A nanobody against the Brevibacterium head-to-tail stopper

The binder covers a largely hydrophobic surface of the head-to-tail stopper from Brevibacterium, where a short helix near the N-terminus lies alongside neighboring loops and strands. All structures and outcomes here come from computation, and none has been tested by experiment.

Target sequence: MADELELFWVHKTTVRTYEGSGPFGETYAAPVDVPCFIDSTRKLVRDQTGREVVAEATIQGPVTHAAKFTPESLATINGAERTVLTVATHYSGSLGLPDHFEVTTT

Starting nanobody: QVQLQESGGGLVQAGGSLRLSCAASGSIFGINIRTWYRQAPGKQREWVATMNFIGQERYASSVEGRFTLSRDNAKNTVYLQMNSLKPEDTAVYYCNLMTLFRSYWGQGTQVTVSS

Modelled complex:
Amino acid sequence: MADELELFWVHKTTVRTYEGSGPFGETYAAPVDVPCFIDSTRKLVRDQTGREVVAEATIQGPVTHAAKFTPESLATINGAERTVLTVATHYSGSLGLPDHFEVTTT
Amino acid sequence: QVQLQESGGGLVQAGGSLRLSCAASGSIFGINIRTWYRQAPGKQREWVATMNFIGQERYASSVEGRFTLSRDNAKNTVYLQMNSLKPEDTAVYYCNLMTLFRSYWGQGTQVTVSS
Repeated sequence: MADELELFWVHKTTVRTYEGSGPFGETYAAPVDVPCFIDSTRKLVRDQTGREVVAEATIQGPVTHAAKFTPESLATINGAERTVLTVATHYSGSLGLPDHFEVTTT
Repeated sequence: QVQLQESGGGLVQAGGSLRLSCAASGSIFGINIRTWYRQAPGKQREWVATMNFIGQERYASSVEGRFTLSRDNAKNTVYLQMNSLKPEDTAVYYCNLMTLFRSYWGQGTQVTVSS
């Protein structure tokens, strides 16, 4: 069983999935709590328009939650909402490593 | 390259105690978990206990209350204190270190519990 793999996710983020914009501003789904690991190391990434931007944090967590983190979604880190910049998923196949998402934020 | 070395196994009578060590060397960066597994002859490898990098612990029900994890961060070593040993605990005990992208195994240490 992968019970030991749950010990990777020592943090929690609250994500509000981006649903689009309209005449009254941006629309987001209801907040959902996601188990994760949050790393505040800055790194250079490319956003969805191809522009280089500095990510202030990286969030990694179980791959089952990956779809919640579309670009422009809001993820809460230390009580502040941060904008999702990039999303990737990693599958280990037969290696038995945790399948996980990796998200960068402002 | 991470290398793991288990030690502390041996022969002990039922009811006795042993302390296993799992020392890690090499470069380990980022989140990781350290796990003890065991395998008796002719049986599948069995999860025993896991400690994460912040010291949270999980135990298999068959060992909970008898086995205790601890660590020495300066030596990058995780310990398994095994008390109230039973013949059923006889196995080769393996240490595993897992990151999100890699898994490393030691060569194992034999624990034999006689009745």

Numbering is sequential along each chain, without an antibody scheme. In the starting model, CDR1 and CDR2 met the target's helical L5, L7 and F8, along with loop residue V10 and strand residue F37. The binder's framework residues Y37 and W47 met target E4, while CDR3 reached from the helix to the target's L97–P98 loop and strand residues Q60, H90 and H100. Substitutions always refer to the binder, and each trial was compared with the baseline, the best design up to that point.

The first trial was I31W/T99S/R102S. In CDR1, I31 lay against target F8 and F37, while in CDR3, T99 grazed target F8, L97 and P98, and R102 grazed L97. The combination was strongly disfavored by the calculation and gave no reliable pose. Tryptophan may have crowded the target's aromatic rings, but its effect could not be separated from the others.

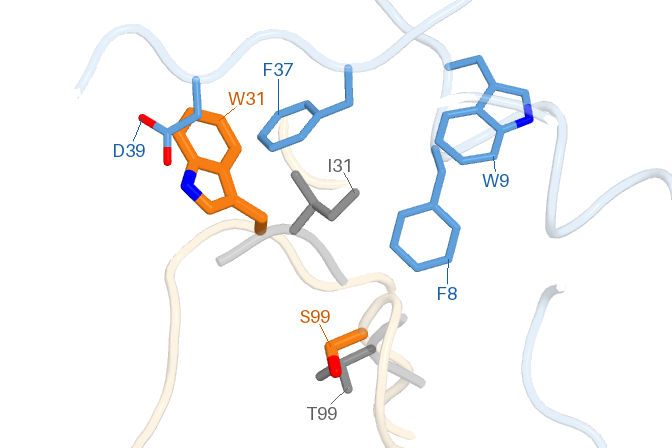
I31W and T99S near target F8, W9, F37 and D39, with old side chains gray, new ones orange and target residues blue. Here and below, any dashes link polar atoms that lie close in one sampled model; the text goes by what most predictions agree on, which may be fewer bonds.

Trial 2, F101Y, added a hydroxyl to the CDR3 ring that rested on target H90 and H100. Predicted affinity was essentially unchanged. The tyrosine hydrogen-bonded to target Q60, H100 and E102 but left H90. The new bonds perhaps only repaid the cost of stripping water from polar groups, and F101 was kept.

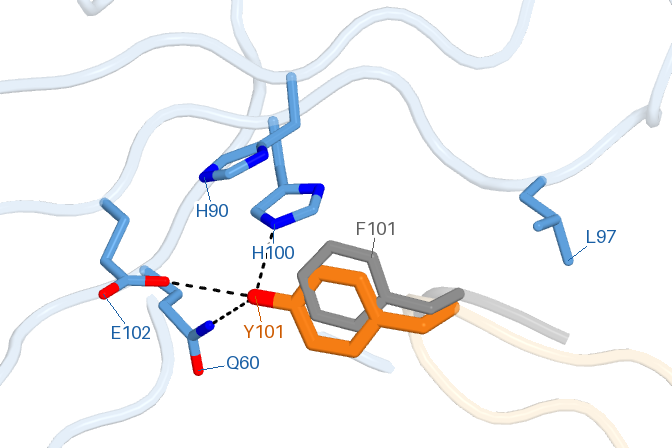
F101Y with target Q60, H90, L97, H100 and E102.

In trial 3, I33V shortened a CDR1 side chain set against L5, L7 and F8 of the target helix. The modelled interface deteriorated. Valine still reached L7 and F8, but both it and binder M98 lost L5, suggesting that the missing carbon had helped fill this hydrophobic junction.

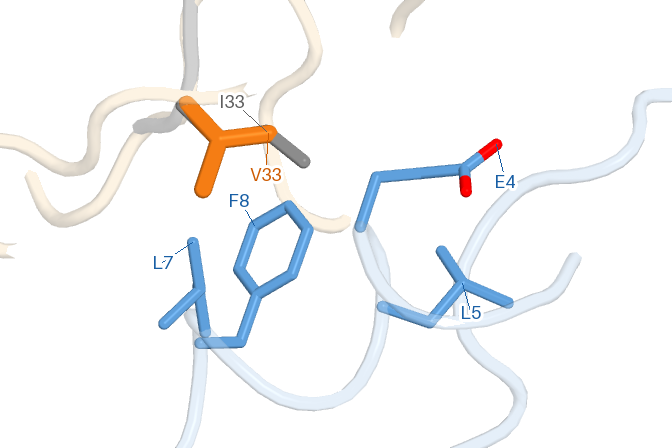
I33V beside target E4, L5, L7 and F8.

Trial 4 tested I31N, a polar replacement for the isoleucine touching target F8 and F37. It was predicted to stabilize the complex and became the baseline. Asparagine kept F37 and gave up F8, which binder F53 now contacted. It may have let the neighboring rings settle together more comfortably.

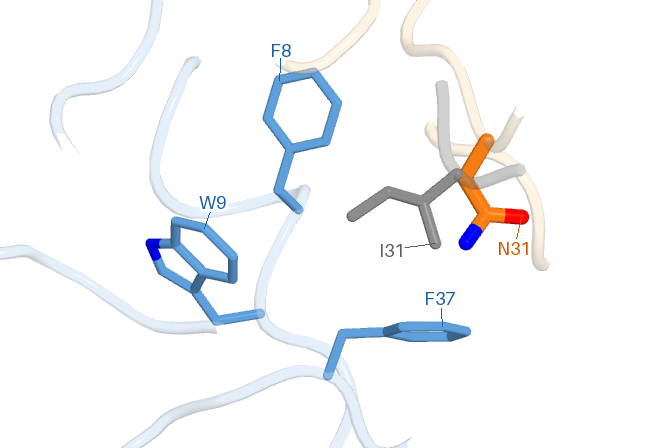
I31N with target F8, W9 and F37.

Trial 5 was N31W/N52L/R102K. N31 touched target F37, R102 skimmed target L97, and N52 in CDR2 both lay against target L7 and hydrogen-bonded to its backbone. Predicted affinity decreased sharply, and the binder could not be placed with confidence. Leucine's side chain cannot make that hydrogen bond, although the bulky tryptophan was also a suspect.

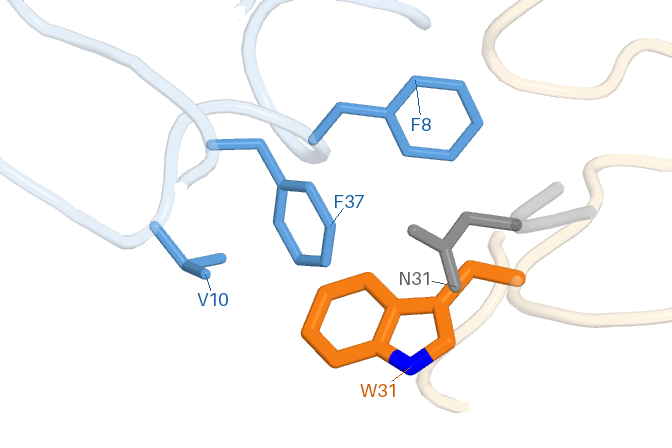
N31W with target F8, V10 and F37.

N52W/I54L/M98F, in trial 6, changed the same asparagine at target L7, its CDR2 neighbor I54 on target V10, and CDR3's M98 among target L5, F8 and L97. By the model, this variant was far less likely to bind. No dependable pose emerged. Fitting rigid rings in place of a small polar residue and a flexible methionine may have been too demanding.

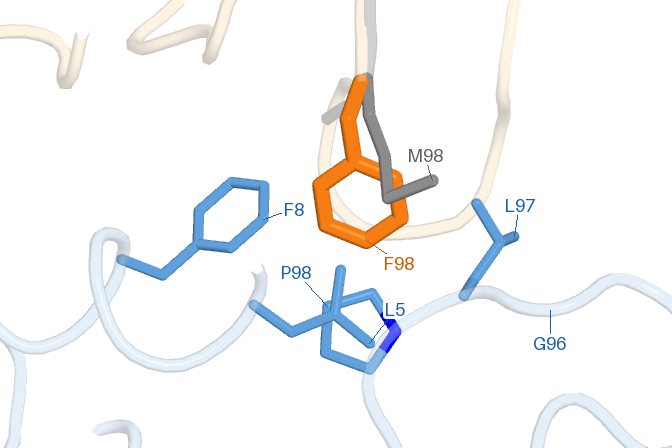
M98F, laid onto the earlier design's pose, with target L5, F8, G96, L97 and P98.

Trial 7 combined I33L/I54Q/T99V, at positions that respectively met the target helix, touched target V10 and brushed target F8, L97 and P98. The calculation disfavored it heavily and left the pose uncertain. Glutamine may be a poor partner for the nonpolar V10, but no substitution was isolated.

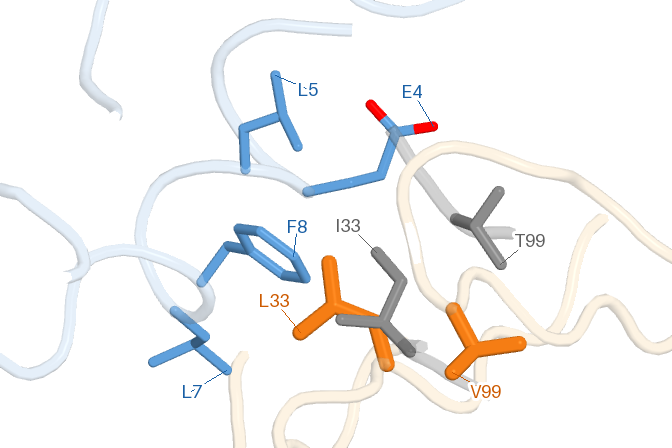
I33L and T99V near target E4, L5, L7 and F8.

Trial 8 made N52D alone, swapping the amide bonded to the backbone of target L7 for a carboxylate. This was predicted to destabilize the complex severely, with no trustworthy pose remaining. Aspartate has nearly the same shape but cannot donate a side-chain hydrogen bond, and it brings charge to a hydrophobic patch. A need for a small neutral donor would also fit the results with leucine and tryptophan.

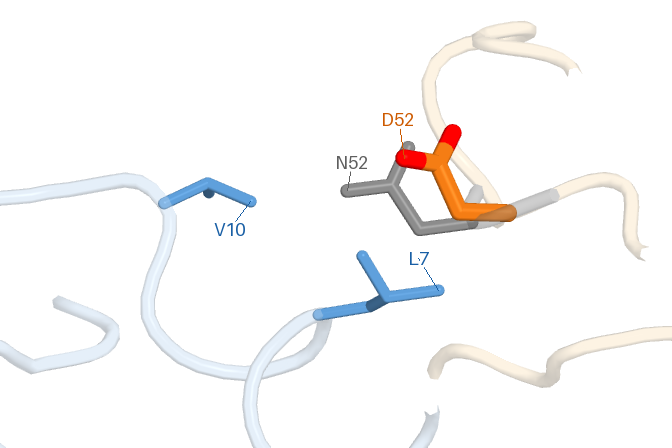
N52D with target L7 and V10.

In trial 9, N31F/F101Y/R102S altered the residues at target F37, at the target's H90 and H100, and at the edge of target L97. Predicted affinity decreased. F31 spread over target F8, V10 and F37, while binder F53 lost F8 and V10. Y101 again bonded to target Q60, H100 and E102, and S102 stayed marginal. Since F101Y alone had been neutral, competition between binder F31 and F53 was a plausible cause, though R102S could have contributed.

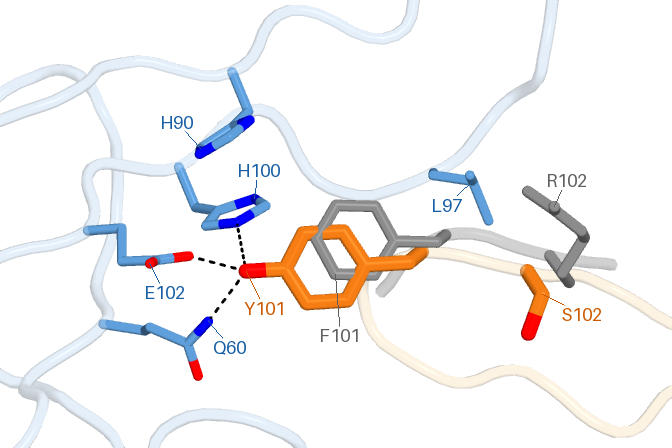
F101Y and R102S with target Q60, H90, L97, H100 and E102.

Trial 10, L100Y, replaced the CDR3 leucine nestled among target F8, W9, Q60, P98 and H100. The calculation came out strongly against it and found no convincing pose. So enclosed a site probably had little room for a longer ring with a polar tip.

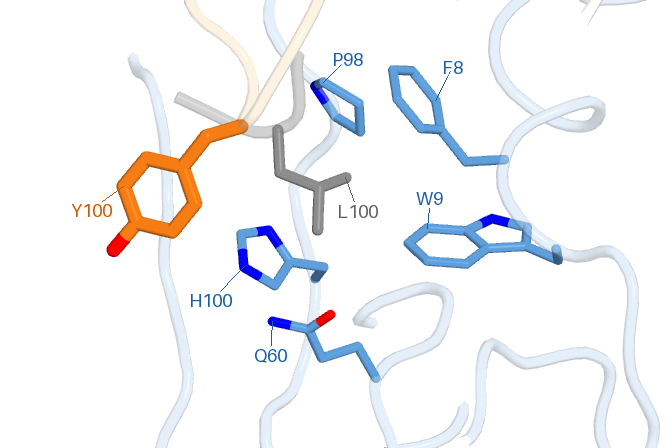
L100Y, laid onto the earlier design's pose, with target F8, W9, Q60, P98 and H100.

With M98L, trial 11 put a branched side chain where methionine touched target L5, F8 and L97. The modelled interface deteriorated greatly. Leucine met target F8 and P98 but neither L5 nor L97, and binder W47 lost target E4. Methionine's slender, flexible chain likely fitted between helix and loop in a way that leucine, and perhaps phenylalanine earlier, could not.

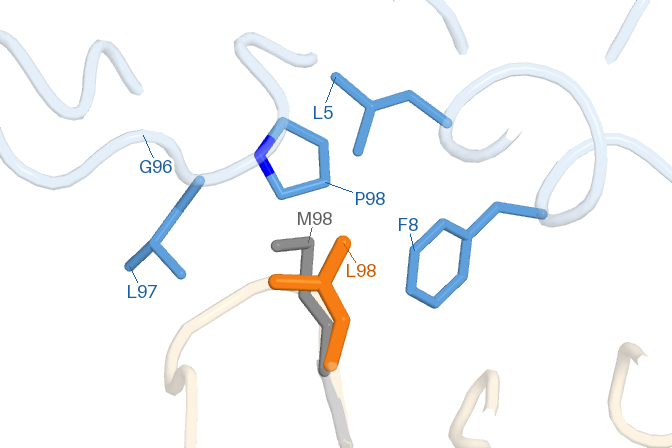
M98L with target L5, F8, G96, L97 and P98.

Trial 12 was I33Y/F53W/F101M. I33 sat on the target helix, F53 on target F8, V10 and F37, and F101 on target H90 and H100. The variant was much less likely to bind, by the model, and adopted a different pose. Y33 lost target L7 and hydrogen-bonded to Q60, W53 left target F8 and V10 and bonded to D39, and M101 only grazed target H90. The new bonds apparently did not make up for the disrupted hydrophobic fit.

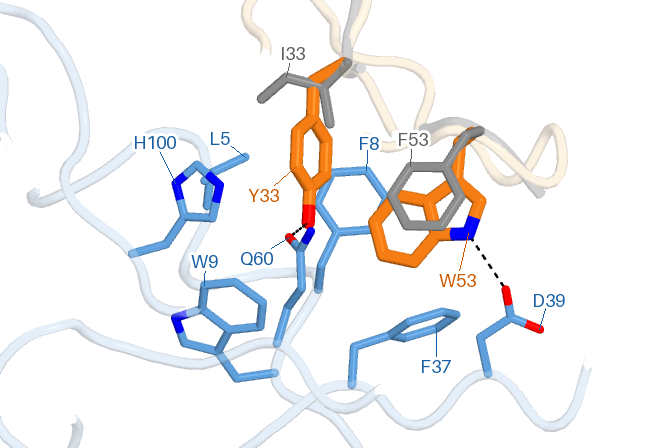
I33Y and F53W, with the old binder laid onto the new pose, near target L5, F8, W9, F37, D39, Q60 and H100.

Trial 13, T99G/L100N/F101M, rewrote the CDR3 stretch comprising the lightly engaged threonine, the leucine beside target F8 and W9, and the ring on the target histidines. Predicted affinity fell steeply, and no pose was well supported. Removing so much nonpolar surface while loosening the loop with glycine could explain this.

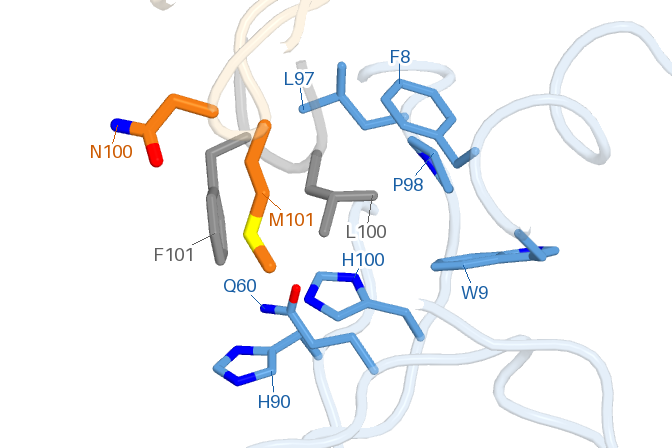
F101M and L100N, laid onto the earlier design's pose, with target F8, W9, Q60, H90, L97, P98 and H100.

Trial 14 tested T99K, at a position only fleetingly in contact with target F8, L97 and P98. It was predicted to destabilize the complex greatly and yielded no reliable pose. Such faint contacts did not explain the loss. Threonine may support the shape of CDR3, since every variant that replaced it fared badly.

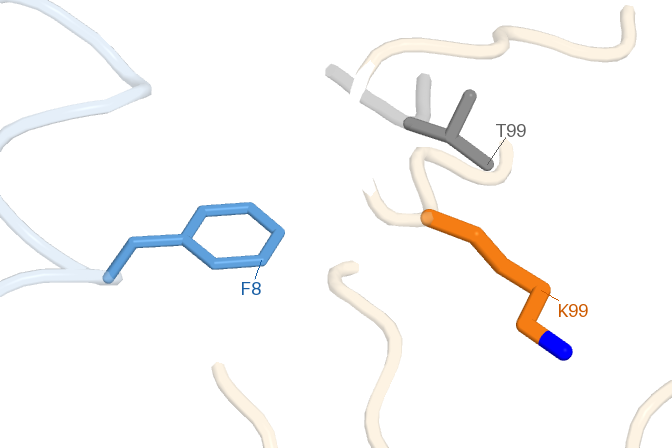
T99K near target F8.

In trial 15, F53W alone enlarged the CDR2 ring lying on target F8, V10 and F37. The calculation rated it about level with the baseline, which was retained. Tryptophan kept the same partners, while binder N31 lost target F37 and binder W47 gained target D3. This site seemed to accept a larger ring, so F53W by itself was unlikely to explain trial 12.

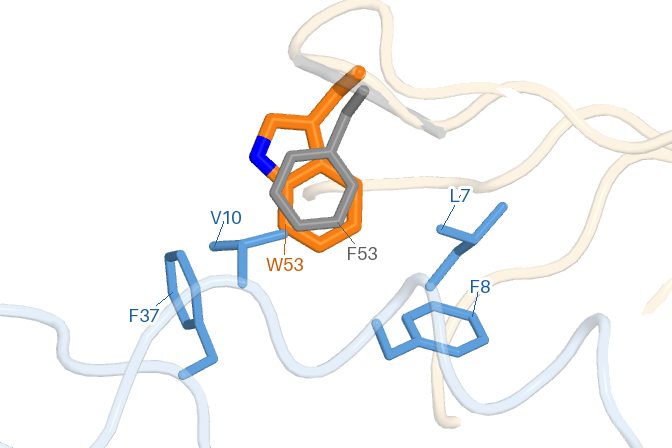
F53W with target L7, F8, V10 and F37.

Trial 16 brought together T50I/R58N/F101G. In CDR2, T50 touched target E4 and L7 and R58 leaned on L7, while F101 covered the target histidines. The variant was strongly disfavored by the calculation, with no settled pose. It may have disturbed both ends of the interface at once, so no single substitution could be blamed.

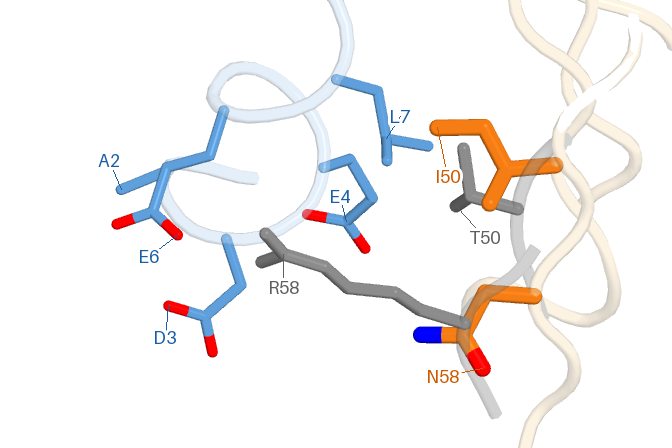
T50I and R58N with target A2, D3, E4, E6 and L7.

Trial 17, Q56I, changed a CDR2 glutamine that just brushed target L7 and V10. Predicted affinity decreased, even though isoleucine made firmer contact with L7. The contacts offered no explanation, though a polar residue may simply suit this rim position better.

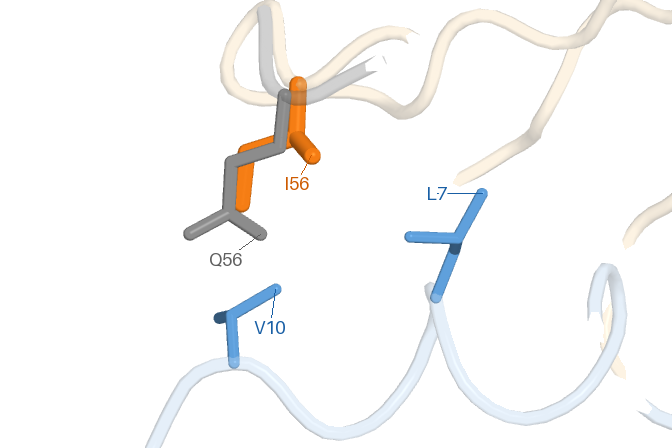
Q56I with target L7 and V10.

Trial 18 was G30I/I33L/I54V. G30 in CDR1 had no consistent partner, I33 lay on target L5, L7 and F8, and I54 touched target V10. The modelled interface improved, making this the new baseline. L33 and V54 kept their partners, and I30 grazed target F37. Binder F29 now reached that ring too, and N31 hydrogen-bonded to the backbone of target F8, while binder Y37 lost its bond to target E4 and F53 lost F8. CDR1 may have settled into a better position, but the credit belonged to the whole set. The result also suggested that I33L alone had not caused the loss in trial 7.

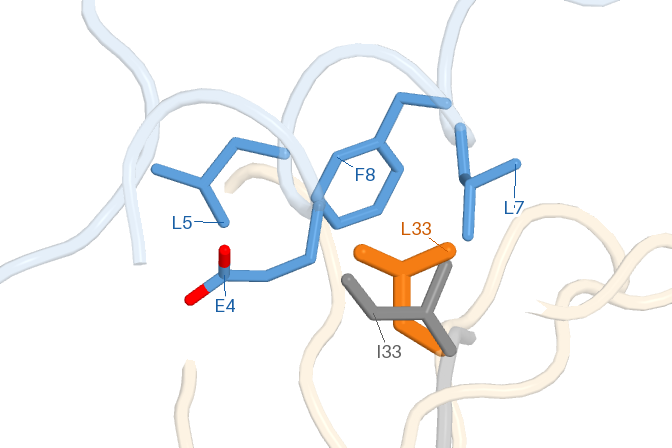
I33L with target E4, L5, L7 and F8.

That design, carrying G30I/I31N/I33L/I54V, was the best overall, with a confidently modelled interface and higher predicted affinity than the start.

Final nanobody: QVQLQESGGGLVQAGGSLRLSCAASGSIFINNLRTWYRQAPGKQREWVATMNFVGQERYASSVEGRFTLSRDNAKNTVYLQMNSLKPEDTAVYYCNLMTLFRSYWGQGTQVTVSS

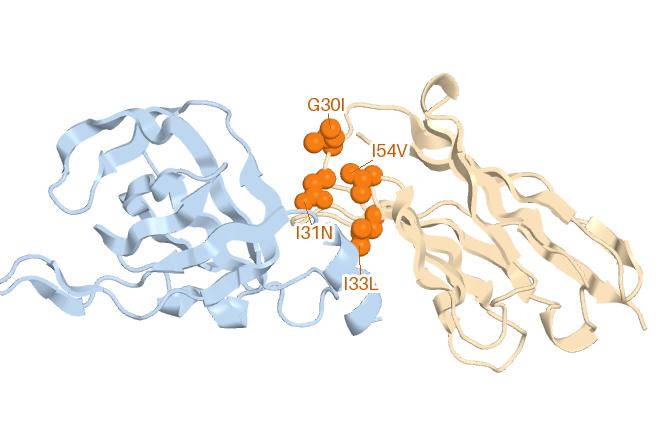
The final complex, with the target pale blue, the binder pale orange and side chains that differ from the start as orange spheres.

For this target, the predictions favor close nonpolar coverage of the helix, supported by hydrogen bonds to its backbone from binder N52 and N31. On the binder, they favor leucine or isoleucine at 33 against target L5, L7 and F8, flexible methionine at 98 between helix and loop, and leucine at 100 beside target F8 and W9. Aromatic rings suit position 53, over target V10 and F37, and position 101, at the target histidines, while a modest aliphatic residue at 54 covers V10. T99 and Q56 appear worth keeping despite their light contacts, and T50 and R58 complete the cover of target L7. The calculations argue against charge at 52 or 99, shortening 33, branching at 98, a large ring at 100 and, less certainly, large rings at 31 or 33. Extra contacts or hydrogen bonds did not by themselves raise predicted affinity.